The surface this nanobody covers, on an anti-sigma factor antagonist from Rhodospirillales, has two main parts: a strand near the N terminus, and an acidic stretch of helix with the loop that follows it. The binder's CDR3 lies along the strand, while CDR1 and CDR2 face the helix and loop.

Target sequence: MDYGIEVRDLEAVVSMRGRLTFNDHSKLRSLIGEMGENARKRQVLDLSALEFVDSAGIGMLLIAREEMERAAKQFVLRGAAGQVKRVLTVAQLAKIVPIED

Starting binder: QVQLQESGGGLVQPGGSLRLSCAASGFTLSDYYMSWVRQAPGEGREWVSYIGSSGSRKYYADSVKGRFTIARDNVKNTLYLLMDSLKSDDTAVYYCARVTSFWYGKSGRAKADVWGQGTQVTVSS

Structure prediction before any mutation:
């Protein structure tokens, strides 16, 4: 997994690329740090370039949600497609984290 | 209007120190990540360092780690670069830049929308 951040007027957008699995644990911690550091209250995780997520990856997204809630920031998922969208749907992640198109 | 103005460059001997300043106007520094970028004669731009909005997250190019320190004073709306143990390879024009995006772990992937005019640093015996 690889990630970048864009700071916009009303939100910060963190884009993920590649595959989100257990091997990405340290990169996820760094990503959470960037979401907590920037000055925006709304943090968007853009999954549109993410090709794969497994059950460990879902747990990591839940950790990110918990950390943003602890920091009093909004956390939203955006743009999931293909396998990623199917896994998020099966896991019923929309019940816990807002998901946008 | 949004502006960045660098100062503090000059001629220094190897092993010497300099402090660069970057005064920001027209925007609130605490709303943005900020960076220092340098360009040596005949070379491309090299991303030197960036700093997060609060100043708690800092990143440095391998070429300057342990020698350079980035800092910000959000009250004075000013960015700093403290340069120690200067080498001839540090000779360049140094630019302050307002970061709009970056890719983590790859220093050459930042984008900036506001740049200063640059300040010359020359390290020569």
């Amino acid at each position: 997994m690889d990630y970048g951040i864009e700071v916009r007027d009303l939100e910060a957008v963190v884009s993920m690329r590649g595959r989100l699995t257990f091997n990405d644990h340290s990169k996820l911690r760094s990503l959470i740090g960037e979401m907590g550091e920037n000055a925006r209250k709304r943090q968007v995780l853009d999954l549109s370039a993410l090709e794969f997520v497994d059950s460990a990856g879902i747990g990591m997204l839940l950790i990110a949600r918990e950390e943003m809630e602890r920091a009093a920031k909004q956390f939203v998922l955006r743009g999931a497609a293909g396998q990623v969208k199917r896994v998020l749907t099966v896991a019923q992640l929309a019940k816990i984290v807002p998901i946008e198109d | 209007q949004v502006q960045l103005q660098e100062s503090g460059g000059g001629l220094v001997q190897p092993g010497g120190s300099l402090r660069l300043s970057c005064a920001a106007s027209g925007f609130t520094l605490s709303d943005y990540y900020m960076s220092w970028v340098r360009q040596a004669p005949g070379e491309g731009r090299e991303w030197v360092s960036y700093i997060g909005s609060s100043g708690s997250r800092k990143y440095y190019a391998d070429s300057v780690k342990g020698r350079f320190t980035i800092a910000r004073d959000n009250v004075k709306n000013t960015l700093y670069l403290l340069m120690d143990s200067l080498k001839s390879d540090d000779t360049a024009v140094y630019y302050c830049a307002r970061v709009t995006s970056f890719w983590y772990g790859k220093s050459g992937r930042a984008k900036a929308d506001v740049w200063g005019q640059g300040t010359q640093v020359t390290v020569s015996s």

Residues are numbered sequentially along each chain, without an antibody numbering scheme. All structures and outcomes here are computed predictions, untested by experiment. Each variant carries substitutions in the binder and is compared with the running best, initially the starting design.

## Variant 1: Y33K

Y33K reduces predicted binding. In CDR1, Y33 hydrogen-bonds to target E34 and rests against target E37 and N38. Lysine offers these glutamates a complementary charge, but the variant cannot be placed reliably, which suggests that charge does not replace the ring's fit.

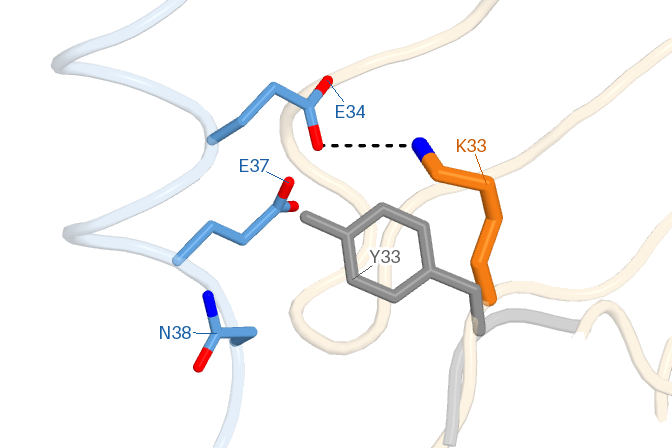
Y33K beside target E34, E37 and N38, with the old side chain gray, the new one orange and target residues blue. Each close-up shows one of several predicted models, with close polar atoms joined by dashes; the text goes by what most predictions agree on, which may be fewer bonds.

## Variant 2: K106R

K106R leaves predicted binding unchanged and is not kept. This CDR3 lysine only grazes target D2, and arginine finds no lasting partner, as might be expected at the rim of an interface.

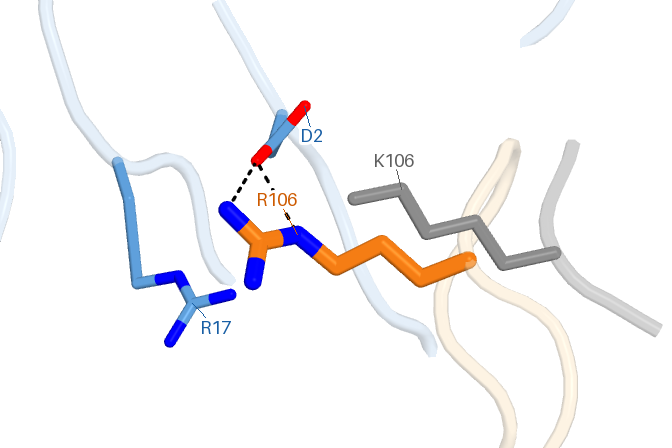
K106R with target D2 and R17.

## Variant 3: D31S/G52L

D31S/G52L scores level with the running best and is set aside. In CDR1, serine preserves the backbone hydrogen bond to target R40. In CDR2, glycine's faint contact with target E37 gives way to leucine packing against target E34. Binder S53 and S54 gain contacts, but losses include the bonds from binder Y33 and R57 to target E34, so the effects may cancel.

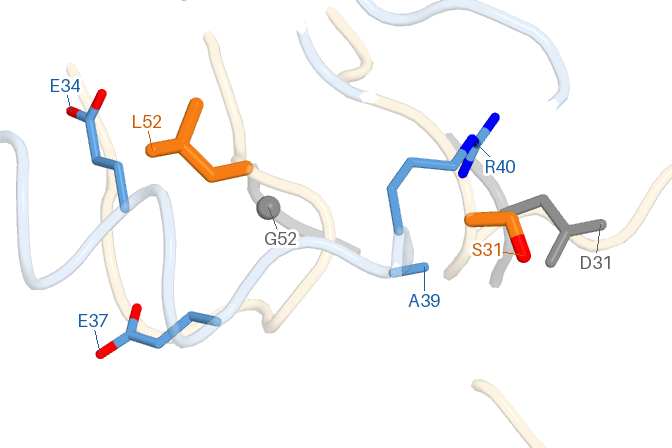
D31S/G52L with target E34, E37, A39 and R40.

## Variant 4: W103Y

With W103Y, predicted binding is reduced. The CDR3 tryptophan spreads across target D2, Y3, G4, S15 and R17. The tyrosine variant has no dependable binding geometry, perhaps because a single ring covers too little of this broad patch.

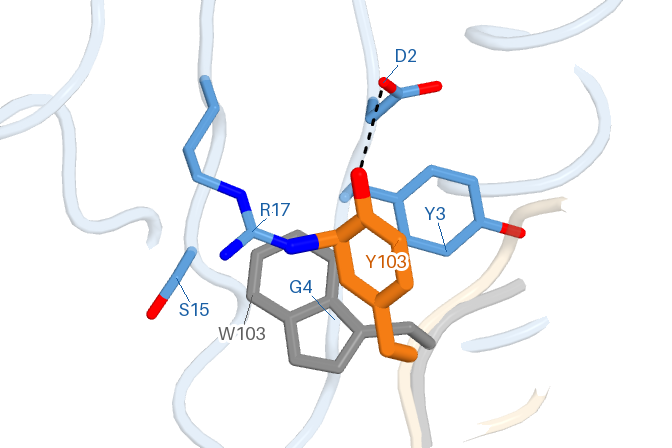
W103Y with target D2, Y3, G4, S15 and R17.

## Variant 5: G52T

G52T scores below the running best. Glycine sits just within reach of target E37, and with threonine the binder's placement becomes uncertain. Since leucine was tolerated alongside D31S, size alone is an unlikely cause. Threonine's branching next to the backbone may be harder to accommodate.

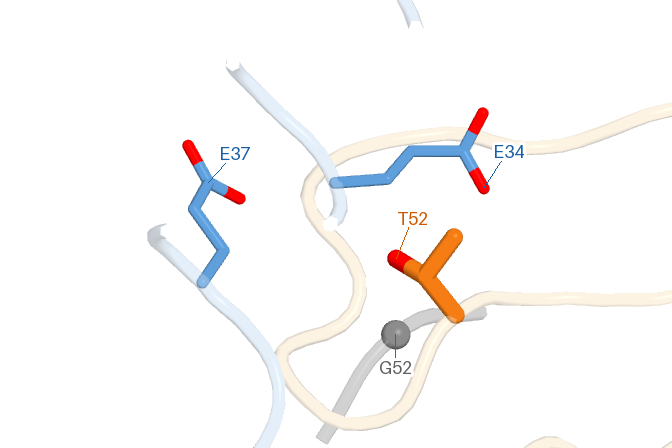
G52T with target E34 and E37.

## Variant 6: T100P/Y104V

Predicted binding is reduced by T100P/Y104V. Binder T100 and Y104 pair backbone to backbone with target V7 and Y3, and the Y104 ring lies against target Y3 and S30. No reliable complex emerges for the variant. Proline lacks the amide hydrogen used in strand pairing and valine lacks the ring, so either could be responsible.

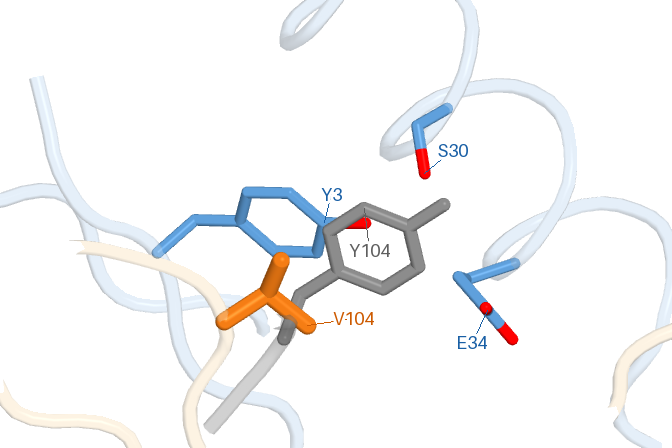
Y104V with target Y3, S30 and E34.

## Variant 7: G108I

G108I reduces predicted binding. This CDR3 glycine has no persistent target contact, and the variant's position is unresolved, so contacts do not explain the result. Glycine may permit a loop shape that isoleucine resists.

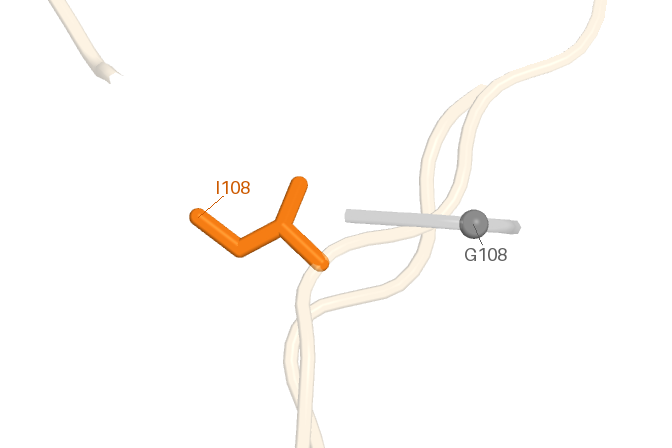
G108I, with the variant laid onto the earlier design's pose and no target residue near enough to draw.

## Variant 8: R57K/K106R

R57K/K106R scores below the running best. In CDR2, R57 lies along target G33, E34 and E37 and forms a salt bridge with that E34, while binder K106 skims target D2. The new contacts are too uncertain to read. Because K106R alone was neutral, suspicion falls on R57K, which keeps the charge but loses arginine's flat, hydrogen-bonding tip.

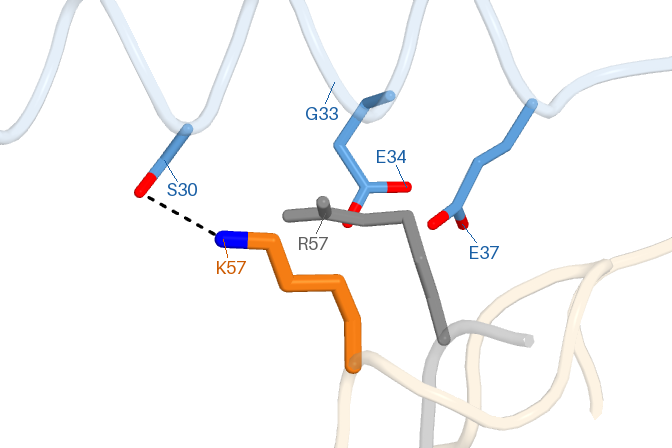
R57K with target S30, G33, E34 and E37.

## Variant 9: F102P/Y104W

F102P/Y104W greatly reduces predicted binding. Binder F102 pairs with the backbone of target I5 and packs against target I5 and E34, while binder Y104 continues the pairing at target Y3. The variant settles into no trustworthy arrangement. Proline plausibly disrupts this pairing, though the bulkier tryptophan may contribute.

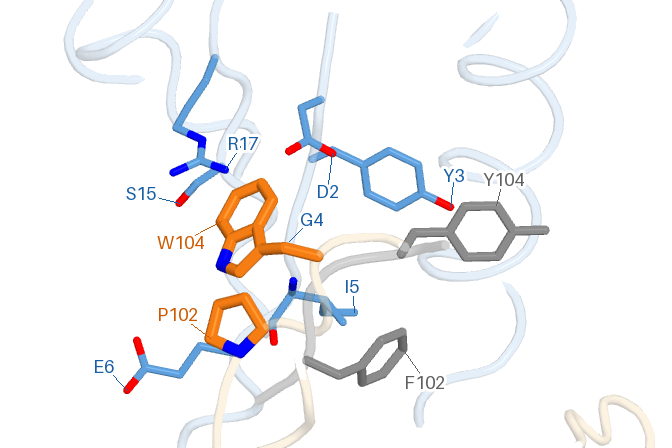
F102P/Y104W laid onto the earlier design's pose, with target D2 through E6, S15 and R17.

## Variant 10: R57T

For R57T, predicted binding is reduced. Threonine has neither the length to follow the target helix nor the charge to pair with target E34, and the binder cannot be positioned with confidence. This single substitution supports a role for a long, basic side chain here.

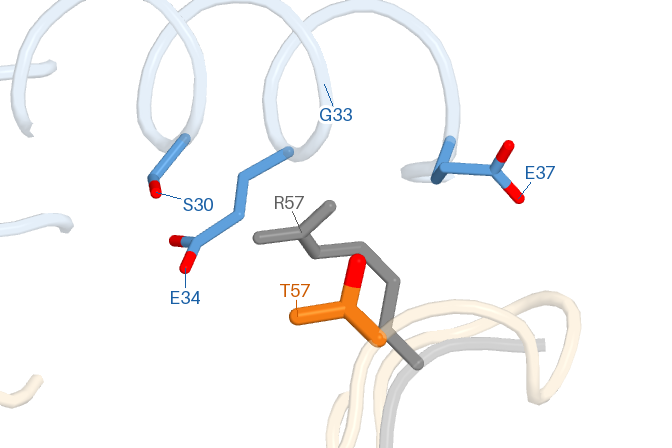
R57T with target S30, G33, E34 and E37.

## Variant 11: S54K

S54K greatly improves predicted binding and becomes the running best. In CDR2, serine hydrogen-bonds to target E37 through both backbone and side chain. Lysine keeps the backbone bond, packs along that glutamate and reaches the backbone of target G36. Binder S56 also gains a backbone bond to target E37. Lysine's reach and positive charge probably suit this acidic end of the helix.

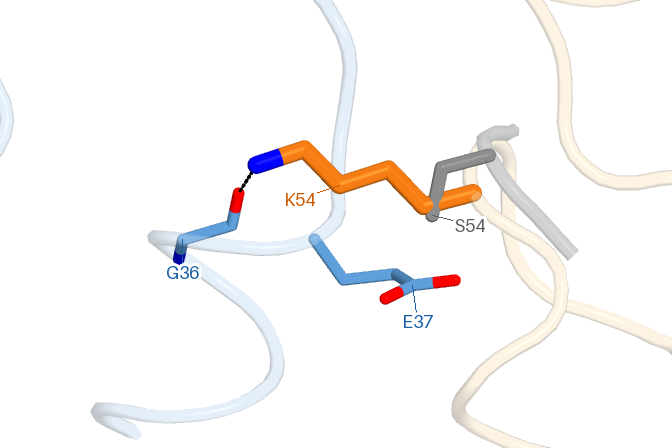
S54K with target G36 and E37.

## Variant 12: S101I

S101I scores below the running best, which now carries S54K. Serine and isoleucine both lean on target E6, but nearby binder W103 loses contact with target D2. The branched side chain may nudge CDR3 out of position.

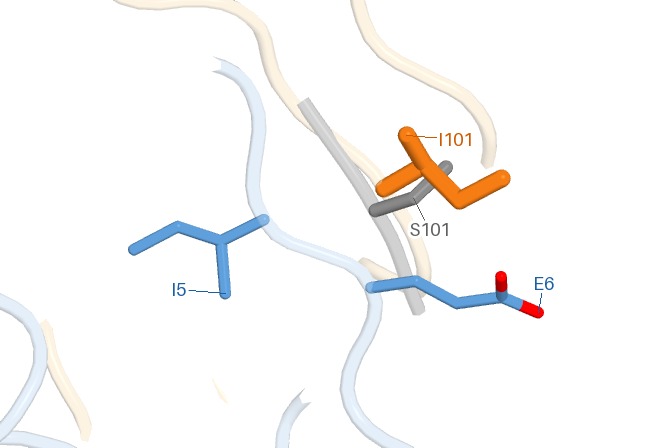
S101I with target I5 and E6.

## Variant 13: R57K/Y104R

Predicted binding is unchanged with R57K/Y104R, and neither substitution is carried forward. Lysine gives up arginine's salt bridge to target E34 and hydrogen bonds to target S30, but keeps the helix packing and adds a backbone bond to target E37. Binder R104 holds on to target Y3 while losing target S30. Unlike in variant 8, lysine at 57 is tolerated, possibly because S54K or Y104R compensates.

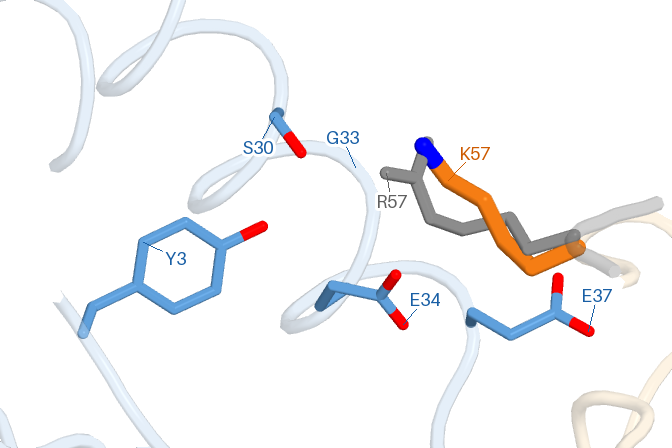
R57K with target Y3, S30, G33, E34 and E37.

## Variant 14: W103F

W103F reduces predicted binding. Where tryptophan covers target D2, Y3, G4 and R17, phenylalanine retains only G4, and binder Y104 slips off target S30. Together with W103Y, this suggests that the patch needs the breadth of tryptophan's fused rings.

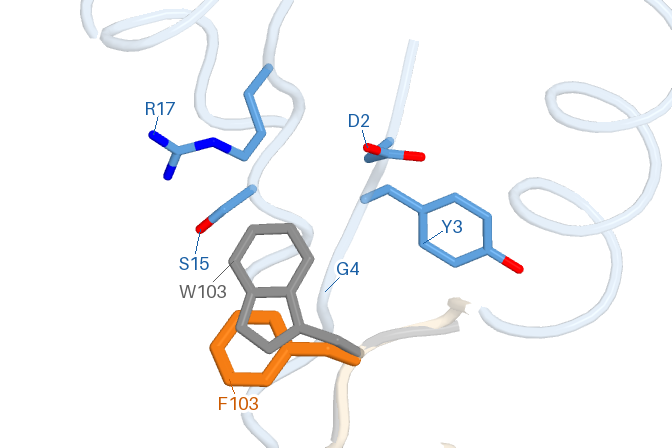
W103F with target D2, Y3, G4, S15 and R17.

## Variant 15: Y32L

Y32L scores far below the running best. The CDR1 tyrosine merely brushes target R40, and leucine makes no stable contact. Although binder Y33 and S53 gain contacts, the backbone bonds from binder D31 to target R40 and from binder S56 to target E37 disappear. The ring may act indirectly, supporting the loops that make those bonds.

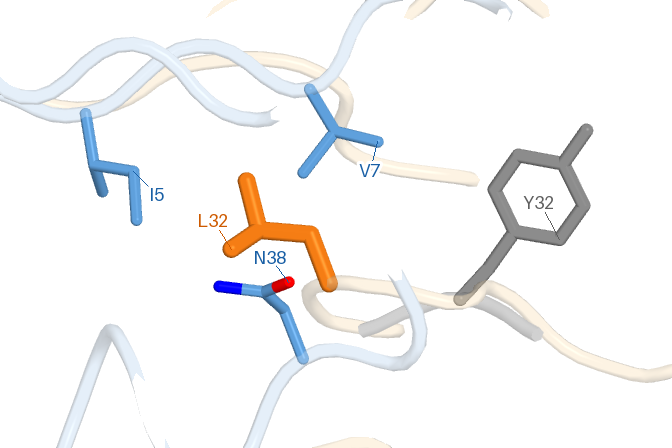
Y32L, with the old binder laid onto the new pose, near target I5, V7 and N38.

## Variant 16: Y33K/G52I

With Y33K/G52I, predicted binding is sharply reduced. The pair removes the tyrosine that engages target E34, E37 and N38 and adds a branched side chain near that E37, leaving no credible docked structure. This echoes Y33K and G52T, but the two contributions cannot be separated here.

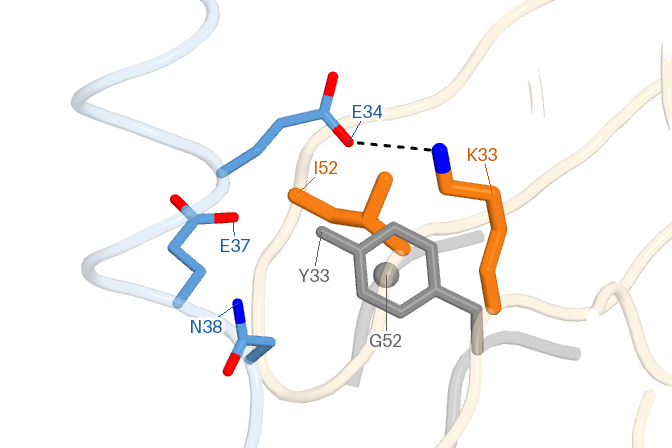
Y33K/G52I with target E34, E37 and N38.

## Variant 17: D31S/S101G

D31S/S101G improves predicted binding, and both substitutions join S54K in the running best. Binder S31 retains the backbone bond to target R40. At 101, packing against target E6 fades to light contact with target I5 and E6, while binder Y104 shifts from target S30 to E34. Glycine may let CDR3 settle, and losing aspartate may ease repulsion from an acidic surface, but neither substitution is tested alone.

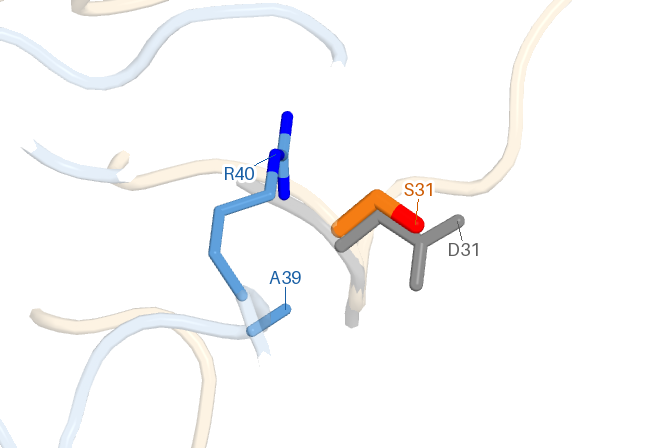
D31S with target A39 and R40.

## Variant 18: R57F/Y104V

R57F/Y104V scores far below the running best. Phenylalanine reduces arginine's network along the helix to packing against target E34. Valine keeps its hold on target Y3 but loses tyrosine's packing and hydrogen bond with target E34. Binder Y33 also moves from target E37 and N38 to V7. Both substitutions strip polar groups from a polar surface, a likely reason for the decline.

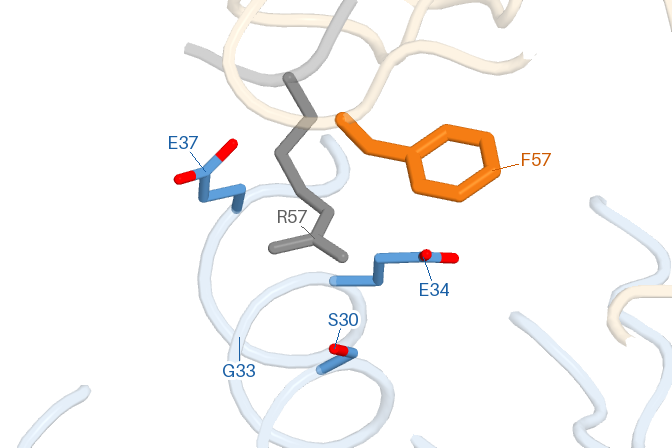
R57F with target S30, G33, E34 and E37.

## What the predictions favor

The best design overall is D31S/S54K/S101G. Its predicted binding is greatly improved over the start, and its interface is modelled with moderate confidence.

Final binder: QVQLQESGGGLVQPGGSLRLSCAASGFTLSSYYMSWVRQAPGEGREWVSYIGSKGSRKYYADSVKGRFTIARDNVKNTLYLLMDSLKSDDTAVYYCARVTGFWYGKSGRAKADVWGQGTQVTVSS

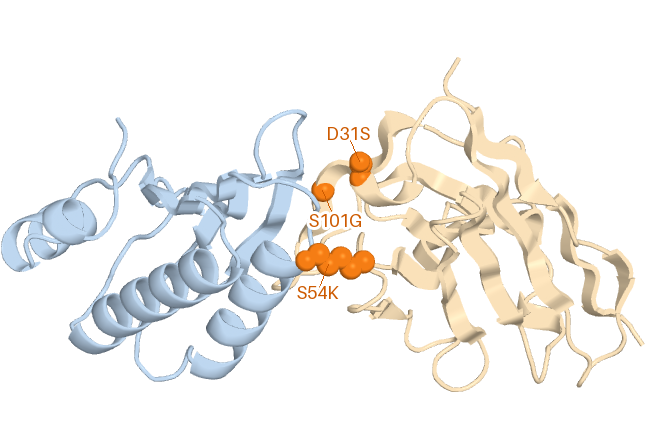
The final complex, with the target pale blue, the binder pale orange and side chains that differ from the start as orange spheres.

Along the target strand, the predictions favor intact backbone pairing through binder T100, F102 and Y104, with a broad tryptophan at 103 and a small residue at 101. Against the acidic helix, they favor tyrosine at binder position 33 and long, positive side chains at 54 and 57, with K54 giving the clearest single gain. Binder position 31 holds target R40 through its backbone and accepts serine.

The predictions argue against smaller rings at binder position 103, a short side chain at 57, and branching close to the backbone at 52, 101 or 108. Prolines in the paired strand and phenylalanine at 57 also look unfavorable, though they appear only in double substitutions. Binder Y32 and G108 are best retained: a residue with little target contact may still shape the loops that carry the interface.